Mutating a nanobody against an HTH cro/C1-type protein

The target is an HTH cro/C1-type domain-containing protein from Bdellovibrionota.

Target sequence: MKQDAKYDKKLKEFGMRVRSIREAKGWTLEQTEDYGWSNWQHLQKIESGKNVTLATIFKICEVFKIDPQTLFKD

Starting nanobody, numbered sequentially along the chain: QVQLQESGGGLVQAGGSLRLSCAASGSTSGIYNVDWDRQAPGKQRELVATIGSSGSTYYADSVKGRFTISRDNAKNTVYLQMNSLKPEDTAVYYCNALTRVPNGGFKIYWGQGTQVTVSS

Backbone model:
Amino acid sequence: MKQDAKYDKKLKEFGMRVRSIREAKGWTLEQTEDYGWSNWQHLQKIESGKNVTLATIFKICEVFKIDPQTLFKD
Amino acid sequence: QVQLQESGGGLVQAGGSLRLSCAASGSTSGIYNVDWDRQAPGKQRELVATIGSSGSTYYADSVKGRFTISRDNAKNTVYLQMNSLKPEDTAVYYCNALTRVPNGGFKIYWGQGTQVTVSS
Repeated sequence: MKQDAKYDKKLKEFGMRVRSIREAKGWTLEQTEDYGWSNWQHLQKIESGKNVTLATIFKICEVFKIDPQTLFKD
Repeated sequence: QVQLQESGGGLVQAGGSLRLSCAASGSTSGIYNVDWDRQAPGKQRELVATIGSSGSTYYADSVKGRFTISRDNAKNTVYLQMNSLKPEDTAVYYCNALTRVPNGGFKIYWGQGTQVTVSS
């Protein structure tokens, strides 16, 4: 909790970035399961700023067909 | 604002090759991904290939081993080399660019499309 609170702004920015990519593709949260995501409620929490594992980052990249730097590079 | 212009489409015999080009202009430094999609008459548009800013690629199973996506950063152009073409590859091919926009979000810009027709 304290570590997450320390990085809360960055986690929310990351979540917003994921959401903007999904919305640019025209996908609803539920539709992401058609592209390989396993649980749209998990993605909703990520988009709202839930902390993620490195494995989850790779899964996002696989499903969205993007490089990891698309998630972080300005 | 990004503008995309496809070229290189045409009529080709089965087994032949074509190279499509997608030339980008405008605010191209914001482009992260360039995709080639295709849409055949009466079918839904499908993703064919992707190239990311780091050079990573993805291919649809139906084109793996036959198509190659590449990029020339100096020309702001992405290519799709299409070999061993089949009649089922007949479609309008569109490039699109996933682009970072000033408000911190993303937008996808689309080209107008180029027709590829493969005769048997």

All structures and outcomes here are computed from models of the binding interface, not measured.

What happens if we mutate the binder's tyrosine 32 to glutamate, leucine 98 to tyrosine, arginine 100 to tryptophan and phenylalanine 106 to glycine?

Prediction: The variant ranks far worse than the start and cannot be reliably placed on the target. It removes two rings that rested on target Thr70 and a salt bridge to target Asp74, but no single mutation can be blamed.

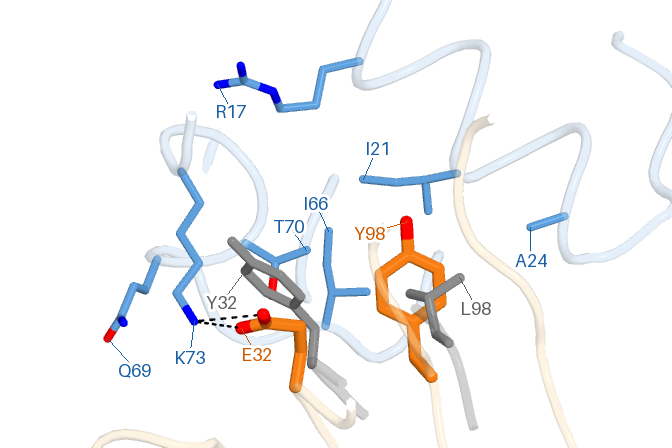
Tyrosine 32 to glutamate and leucine 98 to tyrosine near target Ile21 and Thr70, with old side chains gray, new ones orange and target residues blue. In every panel, a dashed line is a polar contact in that particular model; the description keeps to bonds found in a majority of the models.

What about tyrosine 32 to glutamine, glycine 52 to leucine, glycine 104 to threonine and isoleucine 108 to valine?

Prediction: This ranks better and becomes the best design so far. Leu52 lies against target Lys65, Ile66 and Asp67, where glycine offered almost nothing. Gln32 trades hydrogen bonds to the target backbone for one to target Thr70, Thr104 makes little contact, and Val108 keeps target Ala24 but loses Lys25. The leucine's packing plausibly helps, though it is not tested alone.

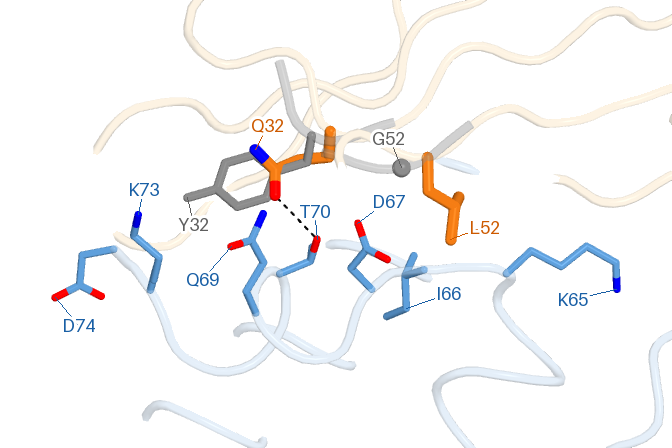
Tyrosine 32 to glutamine and glycine 52 to leucine near target Lys65, Asp67 and Thr70.

How do serine 53 to proline, serine 54 to arginine, arginine 100 to glutamine and glycine 105 to serine fare?

Prediction: The ranking hardly moves, so they are dropped. Arg54 gains a salt bridge to target Asp67, perhaps offsetting the hydrogen bonds that Pro53 loses to target Asp67 and Gln69, and Gln100 to target Thr70.

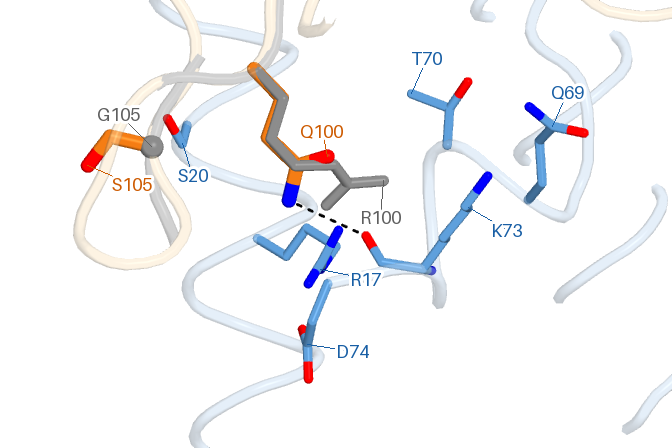
Arginine 100 to glutamine and glycine 105 to serine near target Arg17, Ser20 and Lys73.

What follows from leucine 52 to histidine with tyrosine 58 to proline?

Prediction: The modelled interaction gets weaker. Both positions lose their hold on target Lys65, and the binder's neighbouring serines lose hydrogen bonds to target Asp67, suggesting a disturbed CDR2 loop.

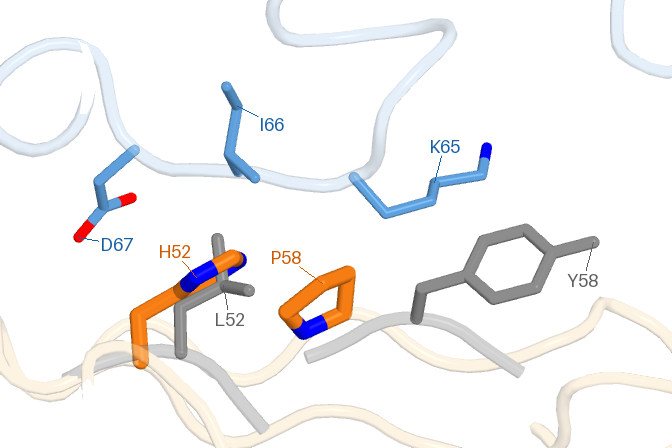
Leucine 52 to histidine and tyrosine 58 to proline near target Lys65, Ile66 and Asp67.

And asparagine 33 to leucine with leucine 98 to isoleucine?

Prediction: This pair ranks lower. Leucine's side chain cannot make Asn33's hydrogen bond to the backbone of target Lys65, and Ile98 shifts from target Ile21 to Ala24 and Lys25. Either could be costly.

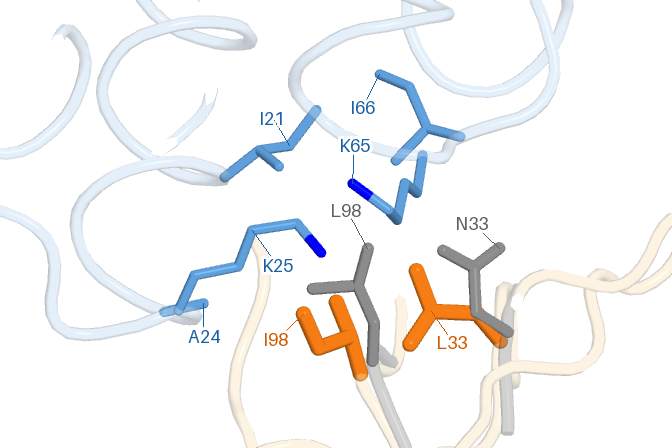
Leucine 98 to isoleucine and asparagine 33 to leucine near target Ile21, Ala24 and Lys65.

What does glycine 105 to glutamine do alone?

Prediction: It ranks about the same and is not kept. Gln105 adds a hydrogen bond to target Ser20, but such a bond may merely replace one to water.

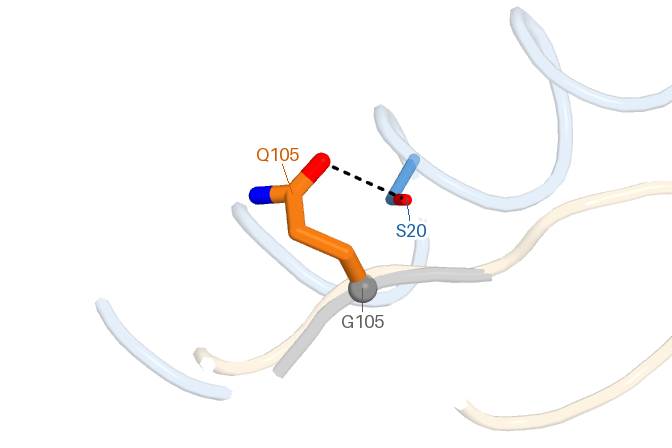
Glycine 105 to glutamine beside target Ser20.

How about serine 53 to lysine with glycine 105 to leucine?

Prediction: These are predicted to improve binding, and both join the best design so far. The contacts do not explain why. Lys53 bonds to target Asp67 only through its backbone and gives up target Gln69, while Leu105 just grazes target Ser20.

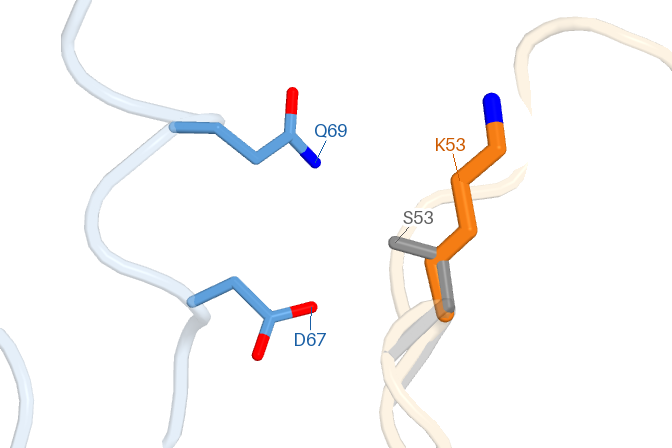
Serine 53 to lysine beside target Asp67 and Gln69.

What if we change asparagine 33 to aspartate?

Prediction: Binding is predicted to weaken. The hydrogen bond to the backbone of target Lys65 disappears. Aspartate has nearly the same shape but is negative and lacks the amide donor, so that bond or the new charge probably matters.

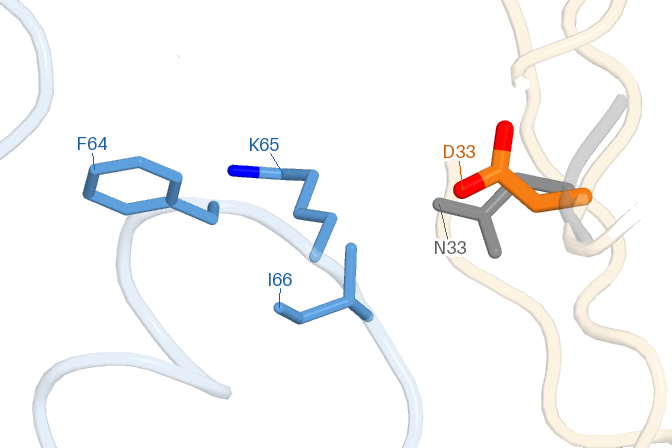
Asparagine 33 to aspartate near target Phe64, Lys65 and Ile66.

Where do leucine 52 to tyrosine and serine 54 to arginine take us?

Prediction: The variant ranks worse. Tyr52 covers the same residues as leucine, but Arg54 lies against target Gln69, and binder positions 53 and 54 lose their hydrogen bonds to target Asp67. Two bulky replacements together may displace the loop.

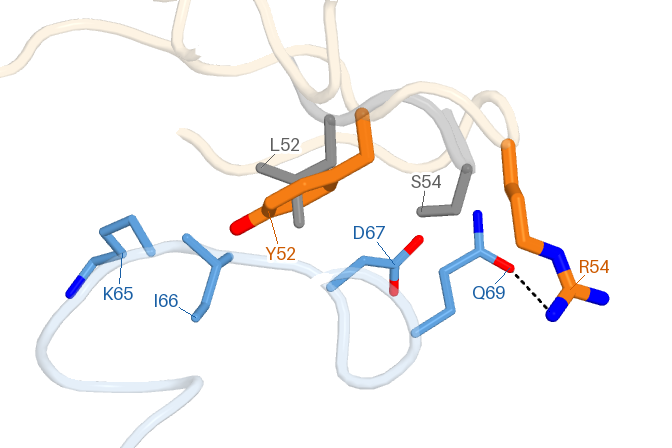
Leucine 52 to tyrosine and serine 54 to arginine near target Asp67 and Gln69.

What of aspartate 35 to glycine, leucine 52 to phenylalanine, serine 54 to alanine and threonine 104 to serine?

Prediction: Together they rank far lower. Ala54 lacks the hydroxyl that bonded to target Asp67, and binder Lys53 loses its bond there too, although Ser104 gains one to target Asp74. Glycine might also loosen the fold; the causes cannot be separated.

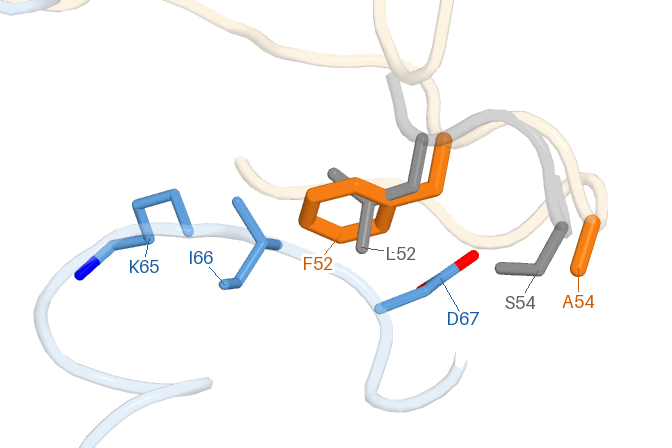
Leucine 52 to phenylalanine and serine 54 to alanine near target Lys65, Ile66 and Asp67.

What would you expect from proline 102 to glycine?

Prediction: The modelled interaction gets stronger, making this the best design so far. Neither residue holds a contact with the target, yet binder Asn103 now hydrogen-bonds to target Arg17, and binder Thr104 reaches target Glu13. Glycine's flexibility probably lets the CDR3 loop settle against that helix.

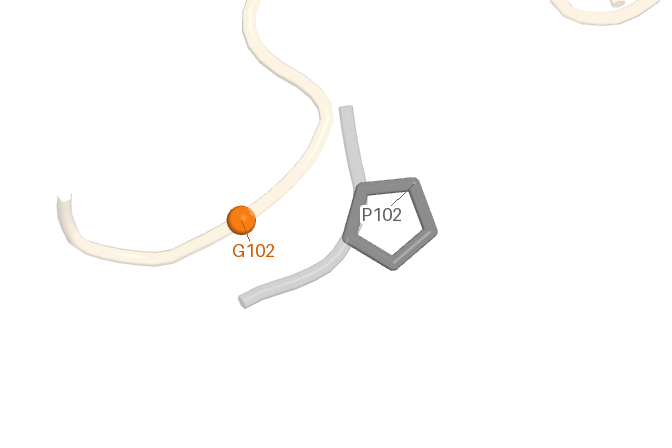
Proline 102 to glycine, with no target residue near enough to draw.

How does asparagine 33 to valine with tyrosine 58 to histidine compare?

Prediction: It ranks about level and is set aside. Val33 exchanges the bond to target Lys65 for packing against target Ile66, which may compensate, while His58 keeps a ring on that lysine.

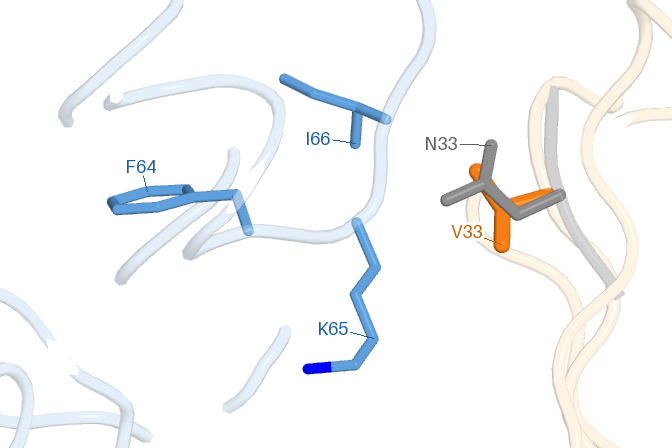
Asparagine 33 to valine near target Phe64, Lys65 and Ile66.

What comes of leucine 52 to methionine, serine 54 to isoleucine, asparagine 103 to serine and threonine 104 to valine?

Prediction: Modelled binding is essentially unchanged, and none is kept. Met52 and Val104 preserve their predecessors' contacts, and Ser103 retains the backbone bond to target Arg17. Binder positions 53 and 54 lose hydrogen bonds to target Asp67, but binder Ser56 gains one, perhaps compensating.

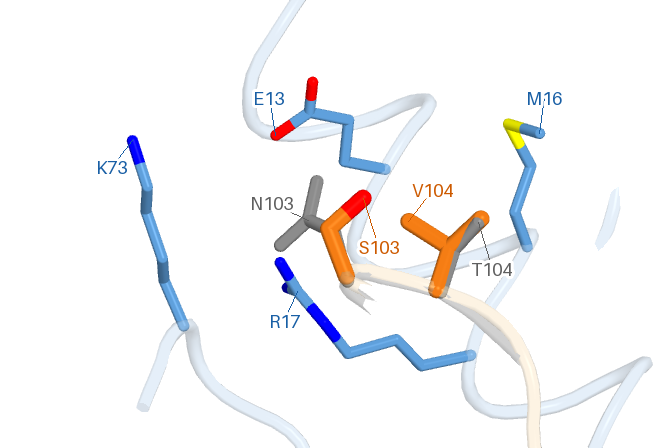
Threonine 104 to valine and asparagine 103 to serine near target Glu13, Met16 and Arg17.

And asparagine 33 to serine, serine 54 to tyrosine, arginine 100 to alanine and threonine 104 to aspartate?

Prediction: These are predicted to weaken binding greatly. Asp104 forms a salt bridge with target Arg17, but binder positions 33, 54, 100 and 103 all lose hydrogen bonds. One charge pair apparently cannot cover such scattered losses.

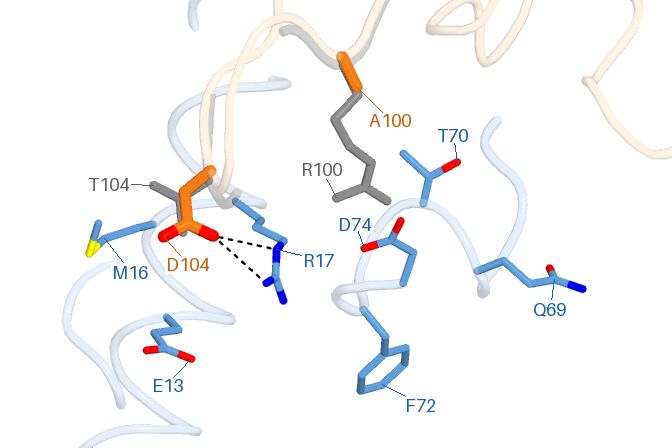
Threonine 104 to aspartate and arginine 100 to alanine near target Arg17, Thr70 and Asp74.

What does tyrosine 58 to tryptophan bring?

Prediction: The rank is much the same, so tyrosine stays. Either ring rests on target Lys65, and the extra size seems to add nothing.

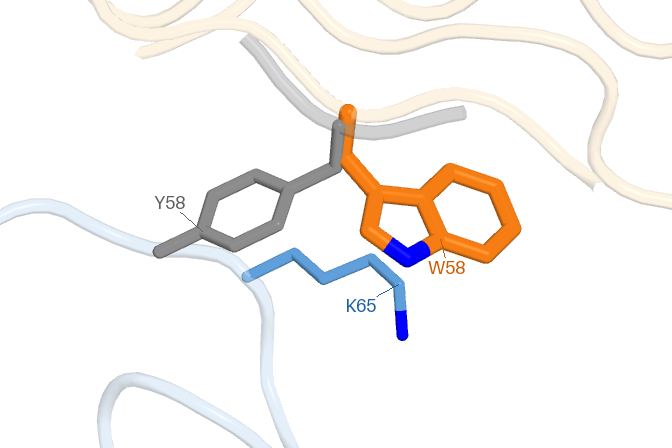
Tyrosine 58 to tryptophan beside target Lys65.

How do serine 54 to asparagine, threonine 104 to serine, leucine 105 to phenylalanine and phenylalanine 106 to tyrosine perform?

Prediction: They rank far worse. Asn54 and Tyr106 keep the old contacts and even add some. However, Ser104 retains only target Met16, and binder Leu52 and Lys53 lose contacts with target Lys65 and Asp67, respectively. Threonine's missing methyl group may contribute.

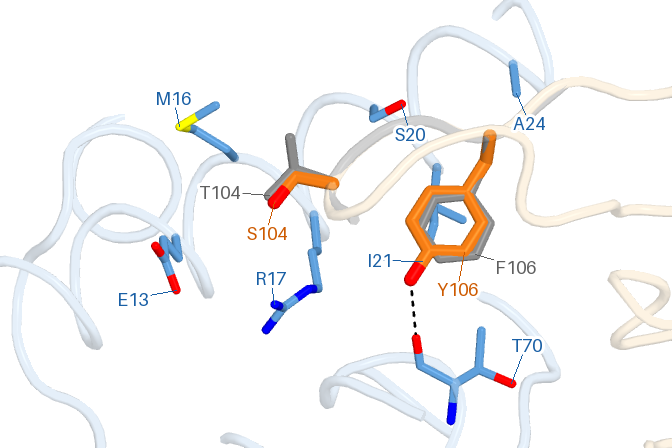
Phenylalanine 106 to tyrosine and threonine 104 to serine near target Met16, Arg17 and Thr70.

What happens with leucine 105 to proline?

Prediction: The modelled interaction gets much weaker. Both residues only brush target Ser20, but binder Leu98, Arg100 and Thr104 lose contacts with target Ile21, Phe72 and Glu13, respectively. Since glycine, glutamine and leucine are tolerated here, proline's constrained backbone probably distorts the loop.

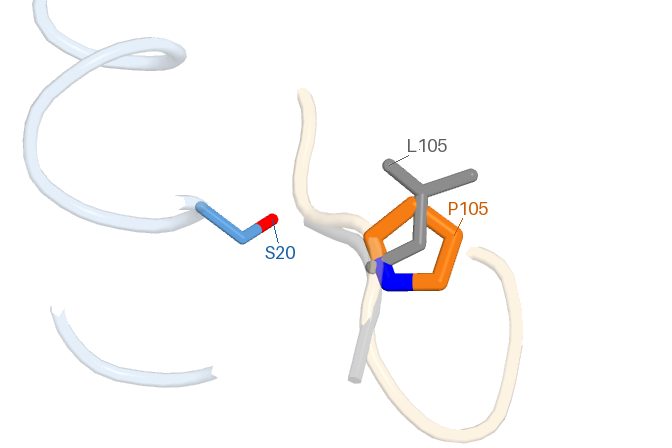
Leucine 105 to proline beside target Ser20.

What about phenylalanine 106 to serine?

Prediction: It ranks lower. The backbone bond to target Ser20 survives, but the ring's packing against target Arg17, Ser20, Ile21 and Thr70 is gone, and binder Arg100 also loses contacts. Serine seems too small for this space.

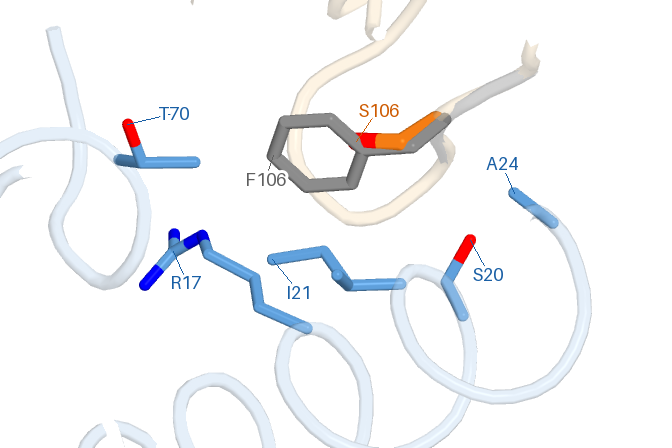
Phenylalanine 106 to serine near target Arg17, Ser20, Ile21 and Thr70.

What results from tyrosine 58 to leucine, threonine 104 to isoleucine, phenylalanine 106 to glutamate and lysine 107 to serine?

Prediction: The variant ranks far lower, and its placement is too uncertain to read contacts. Putting a charge where the ring met target Ile21 is one plausible cause.

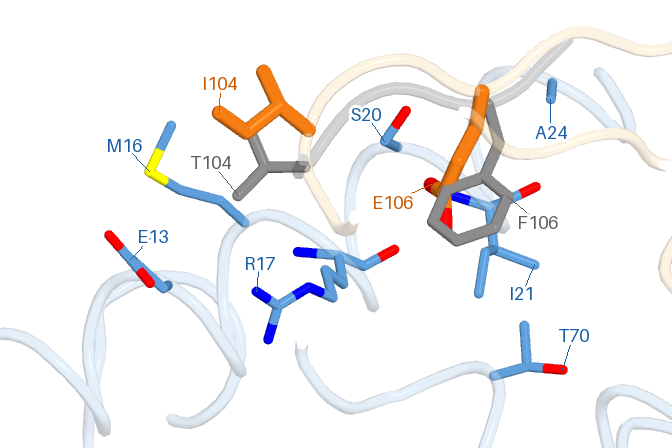
Phenylalanine 106 to glutamate and threonine 104 to isoleucine, laid onto the earlier design's pose near target Arg17 and Ile21.

The best design overall ranks far better than the start and has a confidently predicted interface. It carries Gln32, Leu52, Lys53, Gly102, Thr104, Leu105 and Val108.

Its sequence: QVQLQESGGGLVQAGGSLRLSCAASGSTSGIQNVDWDRQAPGKQRELVATILKSGSTYYADSVKGRFTISRDNAKNTVYLQMNSLKPEDTAVYYCNALTRVGNTLFKVYWGQGTQVTVSS

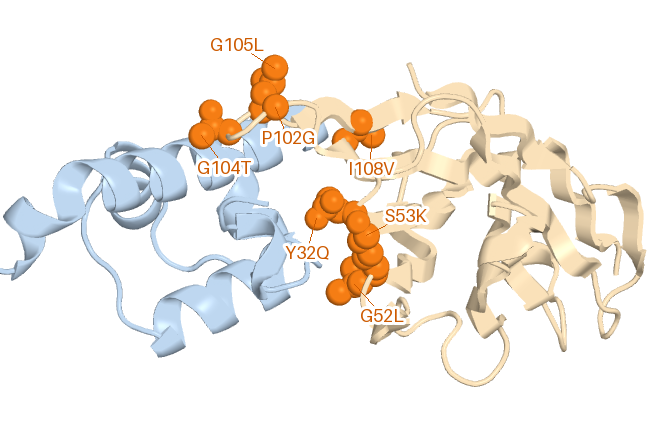
The final complex, with the target pale blue, the binder pale orange and side chains that differ from the start as orange spheres.

So what does this target want? Around target Lys65 to Asp67, the predictions favor a binder with leucine-like packing at 52, a ring at 58, and hydrogen bonds to the aspartate from Ser54 and the nearby backbone. Position 33 suits asparagine, or perhaps valine.

Along the target helix from Glu13 to Ala24, they favor binder Phe106 and Leu98 for hydrophobic packing, a small branched side chain at 104, and a flexible Gly102 that appears to bring Asn103 within bonding reach. Binder Gln32 and Arg100 add hydrogen bonds around target Thr70.

The predictions argue most directly against aspartate at binder position 33, proline at 105 and losing the ring at 106. They also favor judging a loop as a whole, since a residue with almost no contact of its own can change what its neighbours reach.